User: The target is hemerythrin from Paramagnetospirillum kuznetsovii. Its site is a mostly helical surface with a short loop at one side, and the binder is an 80-residue minibinder.

Target sequence: MQSIQWDPSFSVGIAKLDDDHKKLIQLINSLYEAWNLGKDGLVIGSLFDALQVYTDSHFQREEAVLLALEYDRMPQQQHAHACLVGALQNFRTRYLAGGQATKPTAEMNAFLRSWLLDHILTEDLMYRALLASPESLALFDPYRLDL

Starting binder sequence: MNRKDELRIILEILLFILDSDGSNERPKRVIERFMRIVDKMDEEELVSAVEQILELFEDNGVELSENFEELIEQFIEDNQ

Folding the sequences together gives this model.
């Protein structure tokens, strides 16, 4: 199973959002490790609980930034976030139906990797140029997203 | 799987639960300290660390999922 490594090209220009993406990578890698070690459904379920909570929190922070900047593709971003949340929930449902003896498969590994990288490389890089402007950055503390 | 790896997974899950808004900085620092020394712990120290963390979370009002509560209970019971 191949772990996901942070790459500087993933950066969207705000440290708090980049930290969110790094933690999502870490969560997915911990899930891969737990599957490889044959951990039971309590470990896998706990990691999925954390992944779902962190994903919701991250999308809320991201959407708050984009709303404050009046991002003109906001409906598309929100729709993509809803689809990603739904895809993660469907994956969890399939995992629970597979029982506690679920073993890692190439399909499971590819799903979580693609799920995260589609978020970063397809959606978030679309707004990266907006966040890189000095005028936009002056509106936010890069380590606190109190809007 | 060895008990040190189990504790490391528990500690990782706890860090993710503790939200990044800064309101849980003291519990985060305690968990990070245990993470650094887990390889040096014996079995009694591993169980004691989990028990100290549970007390810390209770004192700070941190809610845990049912899956995770059961995971912790199994970790403690497996030592006995």
């Amino acid at each position: 199973m191949q772990s996901i490594q942070w790459d500087p090209s993933f950066s969207v220009g705000i440290a708090k959002l980049d930290d969110d993406h790094k933690k999502l990578i870490q969560l997915i890698n911990s899930l891969y490790e737990a599957w490889n070690l044959g951990k039971d459904g309590l470990v896998i379920g706990s990691l999925f609980d954390a992944l779902q909570v962190y994903t919701d929190s991250h999308f809320q922070r991201e959407e708050a930034v984009l709303l404050a900047l009046e991002y003109d593709r906001m409906p598309q971003q929100q729709h993509a976030h809803a689809c990603l949340v739904g895809a993660l929930q469907n994956f969890r449902t399939r995992y629970l139906a597979g029982g506690q003896a679920t073993k890692p498969t190439a399909e499971m590994n590819a799903f979580l990797r693609s799920w995260l990288l589609d978020h970063i490389l397809t959606e978030d890089l679309m707004y990266r140029a907006l966040l890189a402007s000095p005028e936009s950055l002056a509106l936010f503390d890069p380590y606190r997203l109190d809007l | 799987m060895n008990r040190k790896d189990e504790l490391r997974i528990i500690l990782e899950i706890l860090l993710f639960i503790l939200d990044s808004d800064g309101s849980n900085e003291r519990p985060k620092r305690v968990i990070e300290r245990f993470m650094r020394i887990v390889d040096k712990m014996d079995e009694e120290e591993l169980v004691s660390a989990v028990e100290q963390i549970l007390e810390l979370f209770e004192d700070n009002g941190v809610e845990l999922s049912e899956n995770f509560e059961e995971l912790i209970e199994q970790f403690i019971e497996d030592n006995q």

How do the two meet?

Advisor: All the structures and binding outcomes here are computed, so however reasonable they look, none is a measurement. On binder helix 1, Ile9 rests against target Lys39, Ile13 against target Ser46 and Leu47, and Phe16 against target Gln26 and Leu27, while Glu12 hydrogen-bonds to target Ser30. Binder helix 4 covers target Leu42, Val43, Gly45 and Ser46, and binder Ser65 and Asn67 hydrogen-bond to target Asp49.

User: What does Phe16Leu+Ser20Leu do?

Advisor: Predicted binding is essentially unchanged, so the starting design stays. Binder Leu16 keeps the ring's contact with target Leu27 but trades target Gln26 for Lys23. Binder Ser20 only grazes target Tyr54 and Arg61, whereas Leu20 settles against target Val53 and Tyr54. The added nonpolar contact may offset the missing ring, or both edits may be neutral.

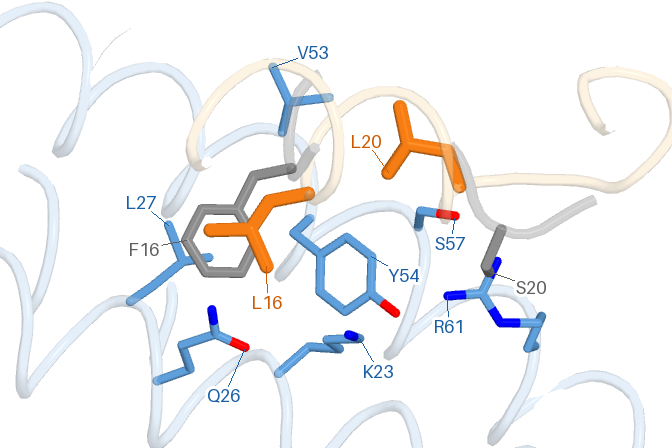
Phe16Leu+Ser20Leu, with old side chains in gray, new ones in orange, and target residues including Lys23, Leu27, Val53 and Tyr54 in blue. Each close-up shows one of several predicted models, with close polar atoms joined by dashes; the discussion ignores those that don't recur across predictions.

User: How about Phe68Tyr+Leu71His?

Advisor: That is a predicted loss. In the starting helix 4, Phe68 lies against target Ser46, with a backbone hydrogen bond, and Leu71 covers target Leu42 and Val43. The variant cannot be placed reliably, so its contacts are unknown. A polar histidine probably suits that greasy patch poorly, though the tyrosine's hydroxyl could also matter.

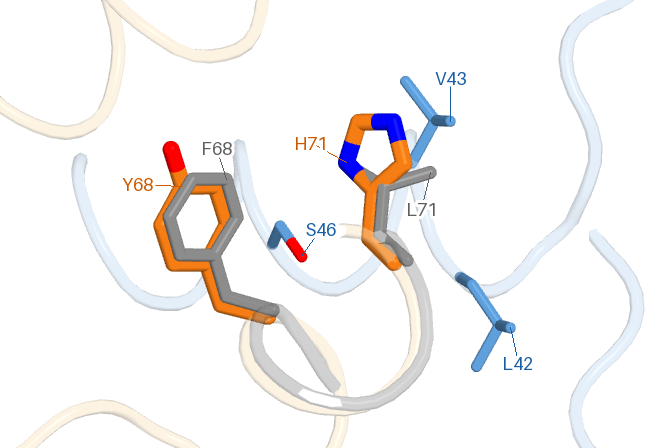
Phe68Tyr+Leu71His beside target Leu42, Val43 and Ser46.

User: And Ser20Leu+Asn67Asp+Glu70Arg?

Advisor: A loss is predicted, with no dependable binding geometry. Binder Asn67 hydrogen-bonds to target Asp49, so an aspartate there would bring negative charges together. Glu70Arg also reverses a charge beside target Leu42. Repulsion at position 67 is a reasonable guess, but it is not isolated.

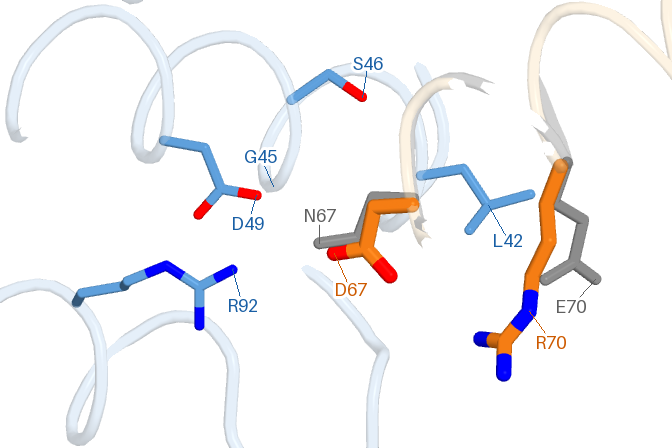
Asn67Asp+Glu70Arg near target Leu42, Gly45, Asp49 and Arg92.

User: What comes of Glu12Gln+Ile13Lys?

Advisor: The pair brings a predicted loss, and the binder's placement is uncertain. Glutamine could in principle keep the hydrogen bond to target Ser30. Suspicion therefore falls more on lysine, which puts a charge where binder Ile13 nestles against target Ser46 and Leu47.

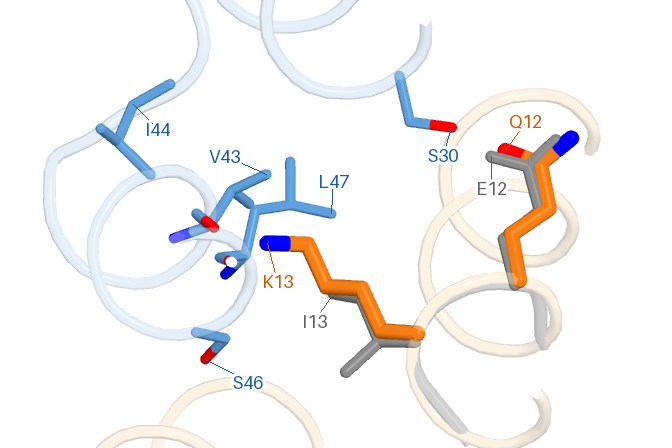
Glu12Gln+Ile13Lys, overlaid on the earlier design's pose, with target Ser30, Val43, Ser46 and Leu47.

User: How does Glu12Asp+Asp19Glu+Leu71Met fare?

Advisor: It comes out as a predicted loss, without a trustworthy bound structure. The shorter Asp12 may fail to reach target Ser30, and flexible methionine may fit target Leu42 and Val43 less snugly than leucine. Binder Asp19 only brushes target Arg61, so it has little contact to lose.

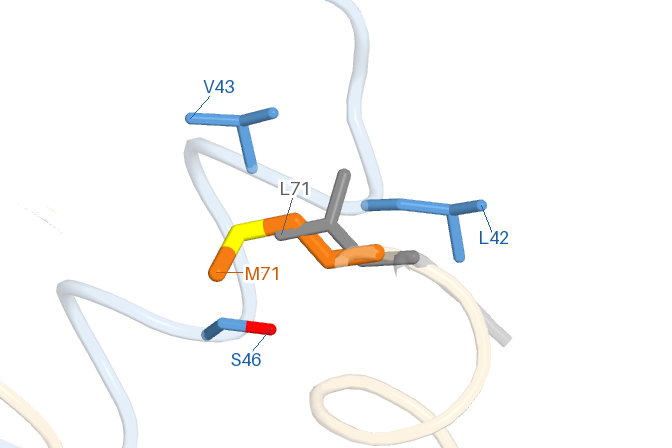
Leu71Met with target Leu42, Val43 and Ser46.

User: What about Phe68Met+Glu70Tyr+Leu71Asn?

Advisor: The prediction is a loss. Binder helix 4 gives up its ring at target Ser46, gains a bulky one near target Leu42, and offers a small amide to target Leu42 and Val43. The new contacts are unresolved, but the result fits a preference for leucine at binder position 71.

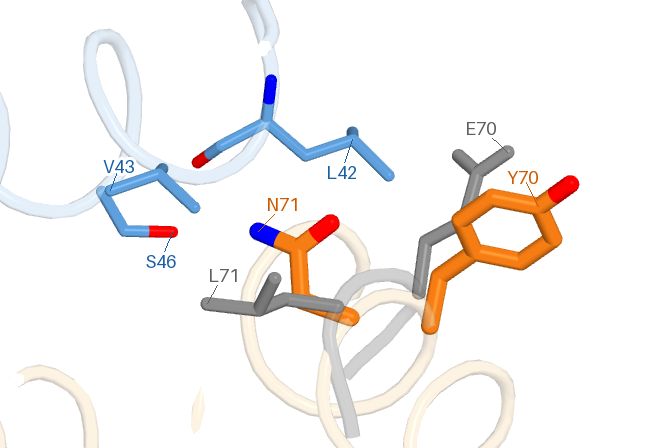
Glu70Tyr+Leu71Asn, superimposed on the earlier design's pose, near target Leu42, Val43 and Ser46.

User: And Ile9Val+Glu12Lys+Ile13Leu?

Advisor: This variant shows a predicted loss, leaving the start as the best design so far. It trims the side chain at target Lys39, reverses the charge at target Ser30, and shifts the branching at target Ser46 and Leu47. With no clear docking arrangement, these helix 1 effects cannot be separated.

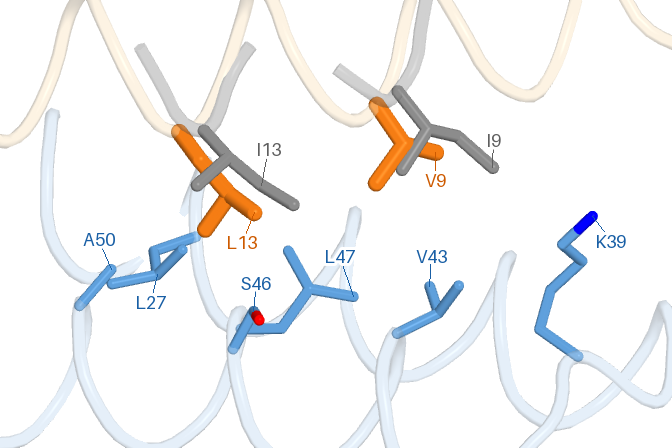
Ile9Val+Ile13Leu among target Lys39, Val43, Ser46 and Leu47.

User: What does Ser20Ala do?

Advisor: It gives a predicted gain and becomes the best design so far. Where serine hardly reaches the target, binder Ala20 sits against target Val53 and Tyr54, with backbone hydrogen bonds to target Ser57 and Arg61. Alanine favors helices, and its methyl group plausibly lets this end of helix 1 seat closely on a nonpolar surface. In this model binder Asp19 also forms a salt bridge with target Lys23.

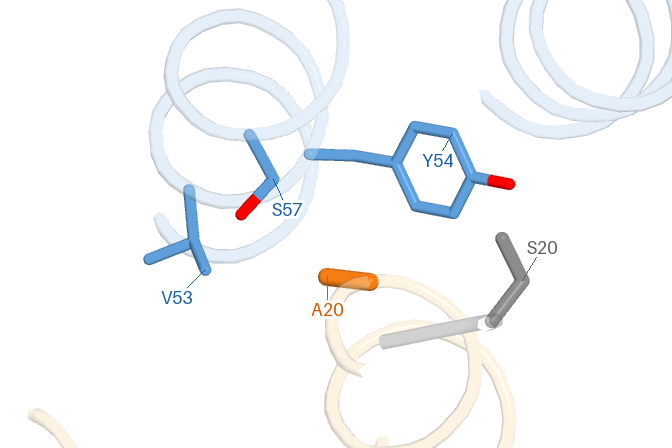
Ser20Ala, with the old binder overlaid on the new pose, beside target Val53, Tyr54 and Ser57.

User: From there, what about Ala20Val+Asn67Met+Glu70Asn?

Advisor: Together they produce a predicted loss. Binder Val20 retains alanine's contacts, and Asn70 still touches target Leu42. Binder Met67 lies against target Leu42 and Gly45 but lacks asparagine's hydrogen bond to target Asp49, the likeliest cost. Binder Lys28 no longer sits near the like charge of target Lys23, but any relief seems insufficient.

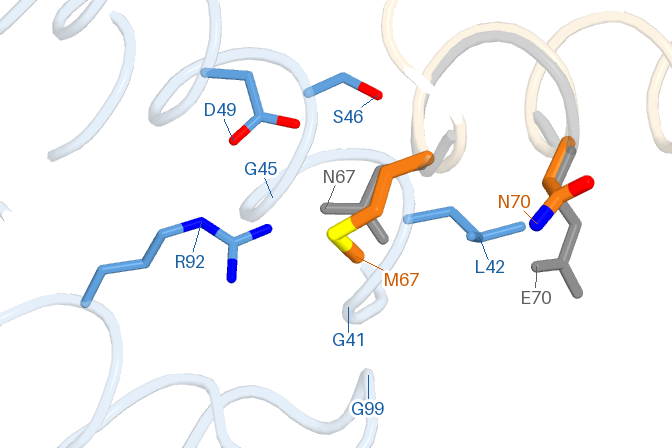
Asn67Met+Glu70Asn with target Leu42, Gly45, Ser46 and Asp49.

User: How does Ile9His+Asp19Tyr+Asn67Ile turn out?

Advisor: The predicted loss is large, and no reliable complex emerges. In the best design so far, binder Ile9 touches target Lys39 and Val43, Asp19 pairs with target Lys23, and Asn67 bonds to target Asp49. Histidine is more polar, tyrosine has no negative charge, and isoleucine's side chain cannot hydrogen-bond, so the damage may be cumulative.

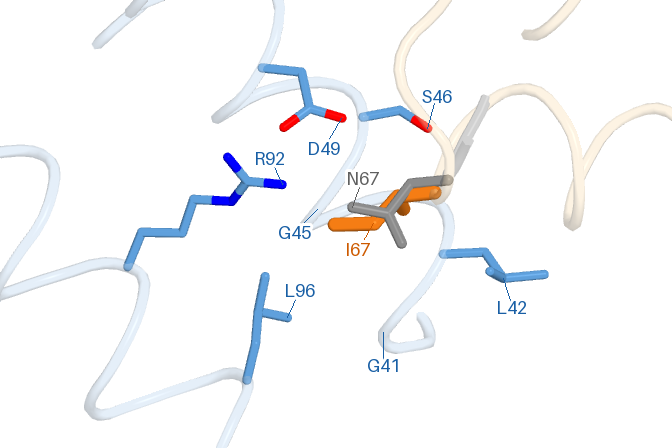
Asn67Ile, placed on the earlier design's pose, near target Leu42, Gly45, Ser46 and Asp49.

User: And Asp19Glu+Gln74Arg?

Advisor: A gain is predicted, and both edits carry forward. Binder Glu19 keeps the salt bridge to target Lys23, and its longer chain now also lies along that lysine. On helix 4, Gln74 only skims target Asp40 and Leu42, whereas Arg74 forms a salt bridge with the former and leans on the latter. Binder Lys28 is also no longer close to target Lys23. Better charge pairing probably helps, though neither edit can take sole credit.

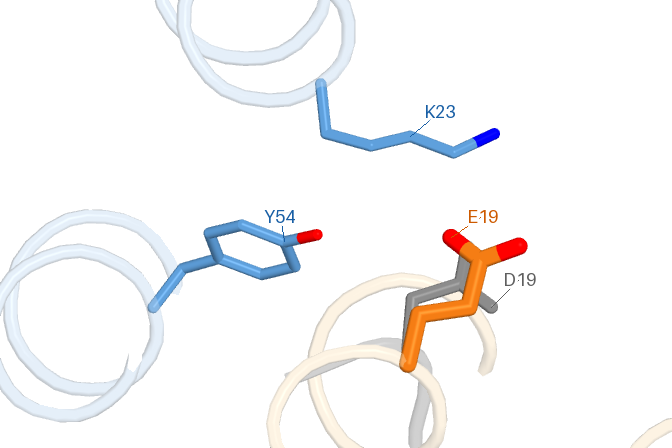
Asp19Glu beside target Lys23 and Tyr54.

User: What happens with Phe68Asn+Glu70Tyr+Arg74Trp?

Advisor: There is a large predicted loss, and the bound arrangement is unclear. Tryptophan cannot keep the salt bridge to target Asp40, asparagine removes the ring against target Ser46, and tyrosine adds bulk by target Leu42. New aromatic groups apparently do not make up for what helix 4 surrenders.

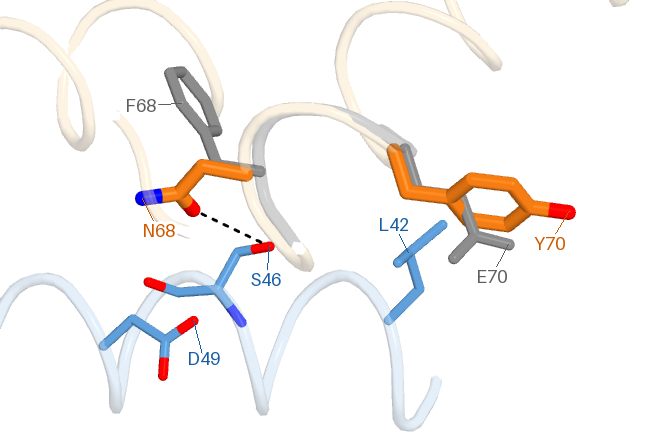
Phe68Asn+Glu70Tyr near target Leu42, Ser46 and Asp49.

User: What about Glu44Ser+Val50Gly+Glu77Arg?

Advisor: This becomes the best design so far, with a predicted gain. Binder positions 44 and 50 in helix 3 and 77 in helix 4 have no persistent contact with the target before or after, and binder Met1 loses its contact with target Lys39. The binder becomes less negative, but the contacts do not explain the gain.

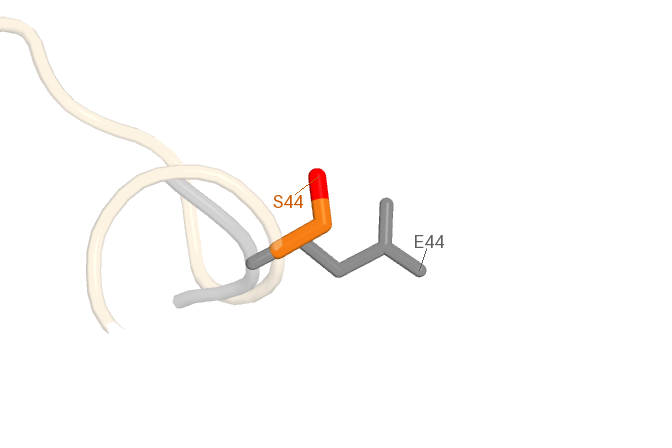
Glu44Ser, with no target residue near enough to draw.

User: What does Ile9Leu do?

Advisor: Predicted binding holds level, so the edit is not kept. Binder Leu9 rests on target Val43 where isoleucine rests on target Lys39, and binder Met1 regains that lysine. It looks like an even exchange.

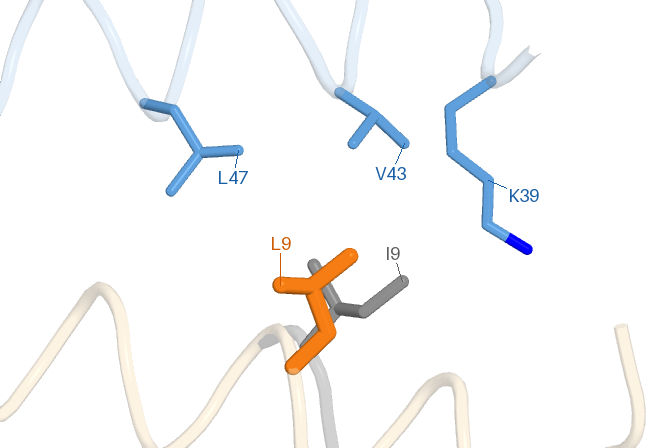
Ile9Leu with target Lys39, Val43 and Leu47.

User: And Ile9Leu+Leu14Ala+Glu58Ala?

Advisor: The combination yields a predicted gain, and all three edits are kept. Binder position 9 again switches from target Lys39 to Val43, while positions 14 in helix 1 and 58 in helix 3 have no lasting target contact in either form. Since Ile9Leu alone is neutral, one or both alanines probably contribute, perhaps together with it, but the contacts do not show how.

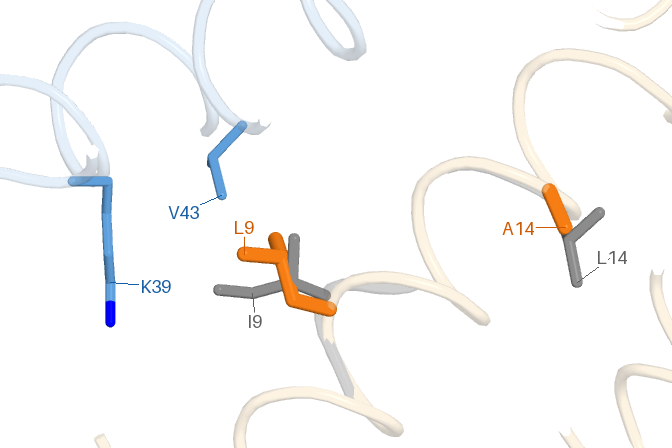
Ile9Leu+Leu14Ala with target Lys39 and Val43.

User: How does Lys28Met+Val47Ala+Ile53Val fare?

Advisor: Neither a gain nor a loss is predicted, and the best design so far stands. These positions in binder helices 2 and 3 do not steadily engage the target before or after, which fits the flat result.

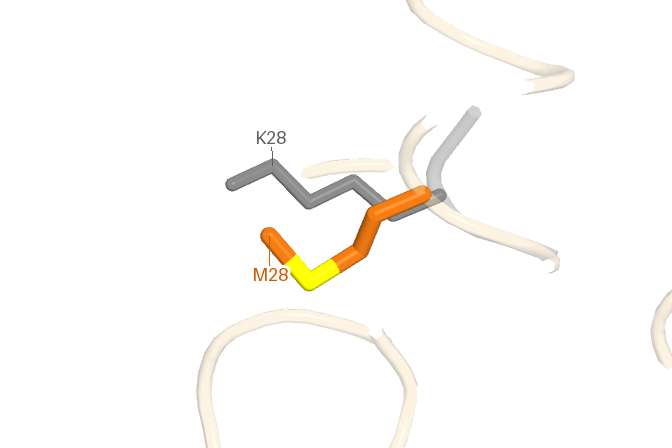
Lys28Met, with no target residue within drawing range.

User: Which design is best overall?

Advisor: It carries Ile9Leu+Leu14Ala+Asp19Glu+Ser20Ala+Glu44Ser+Val50Gly+Glu58Ala+Gln74Arg+Glu77Arg, with a large predicted gain over the start and a confidently modelled interface.

Its sequence: MNRKDELRLILEIALFILEADGSNERPKRVIERFMRIVDKMDESELVSAGEQILELFADNGVELSENFEELIERFIRDNQ

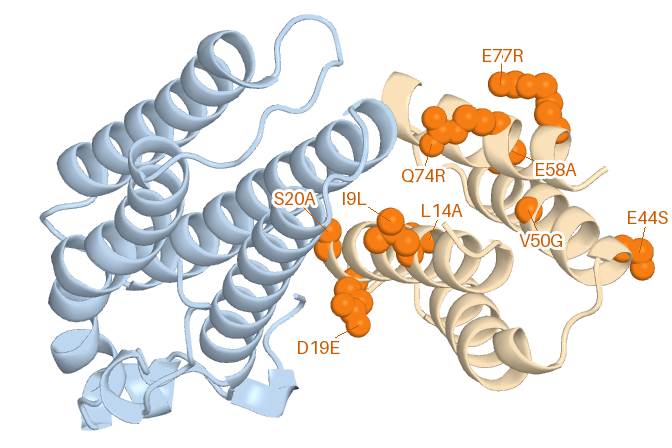
The whole final complex, with the target pale blue, the binder pale orange, and side chains that differ from the start as orange spheres.

User: What does this target want from a binder?

Advisor: The predictions favor nonpolar contacts from two helices, flanked by matched polar groups. On binder helix 1, that means leucine or isoleucine at 9, Ile13 against target Ser46 and Leu47, and Ile17 against target Ala50. Binder Phe16 covers target Leu27, though leucine may be tolerated. Binder Glu12 reaches target Ser30, and Glu19 pairs with target Lys23. Alanine at 20, against target Tyr54, is the only gain traced to a single edit.

On and just before helix 4, they favor Ser65 and Asn67 as hydrogen-bond partners for target Asp49, Phe68 at target Ser46, Leu71 over target Leu42 and Val43, and Arg74 opposite target Asp40.

They disfavor variants that put a charge at binder position 13 or replace Glu12, Asn67, Phe68, Glu70 or Leu71, although those edits all come in combinations, so individual blame is uncertain. Positions away from the interface can also bring predicted gains that contacts alone would not suggest.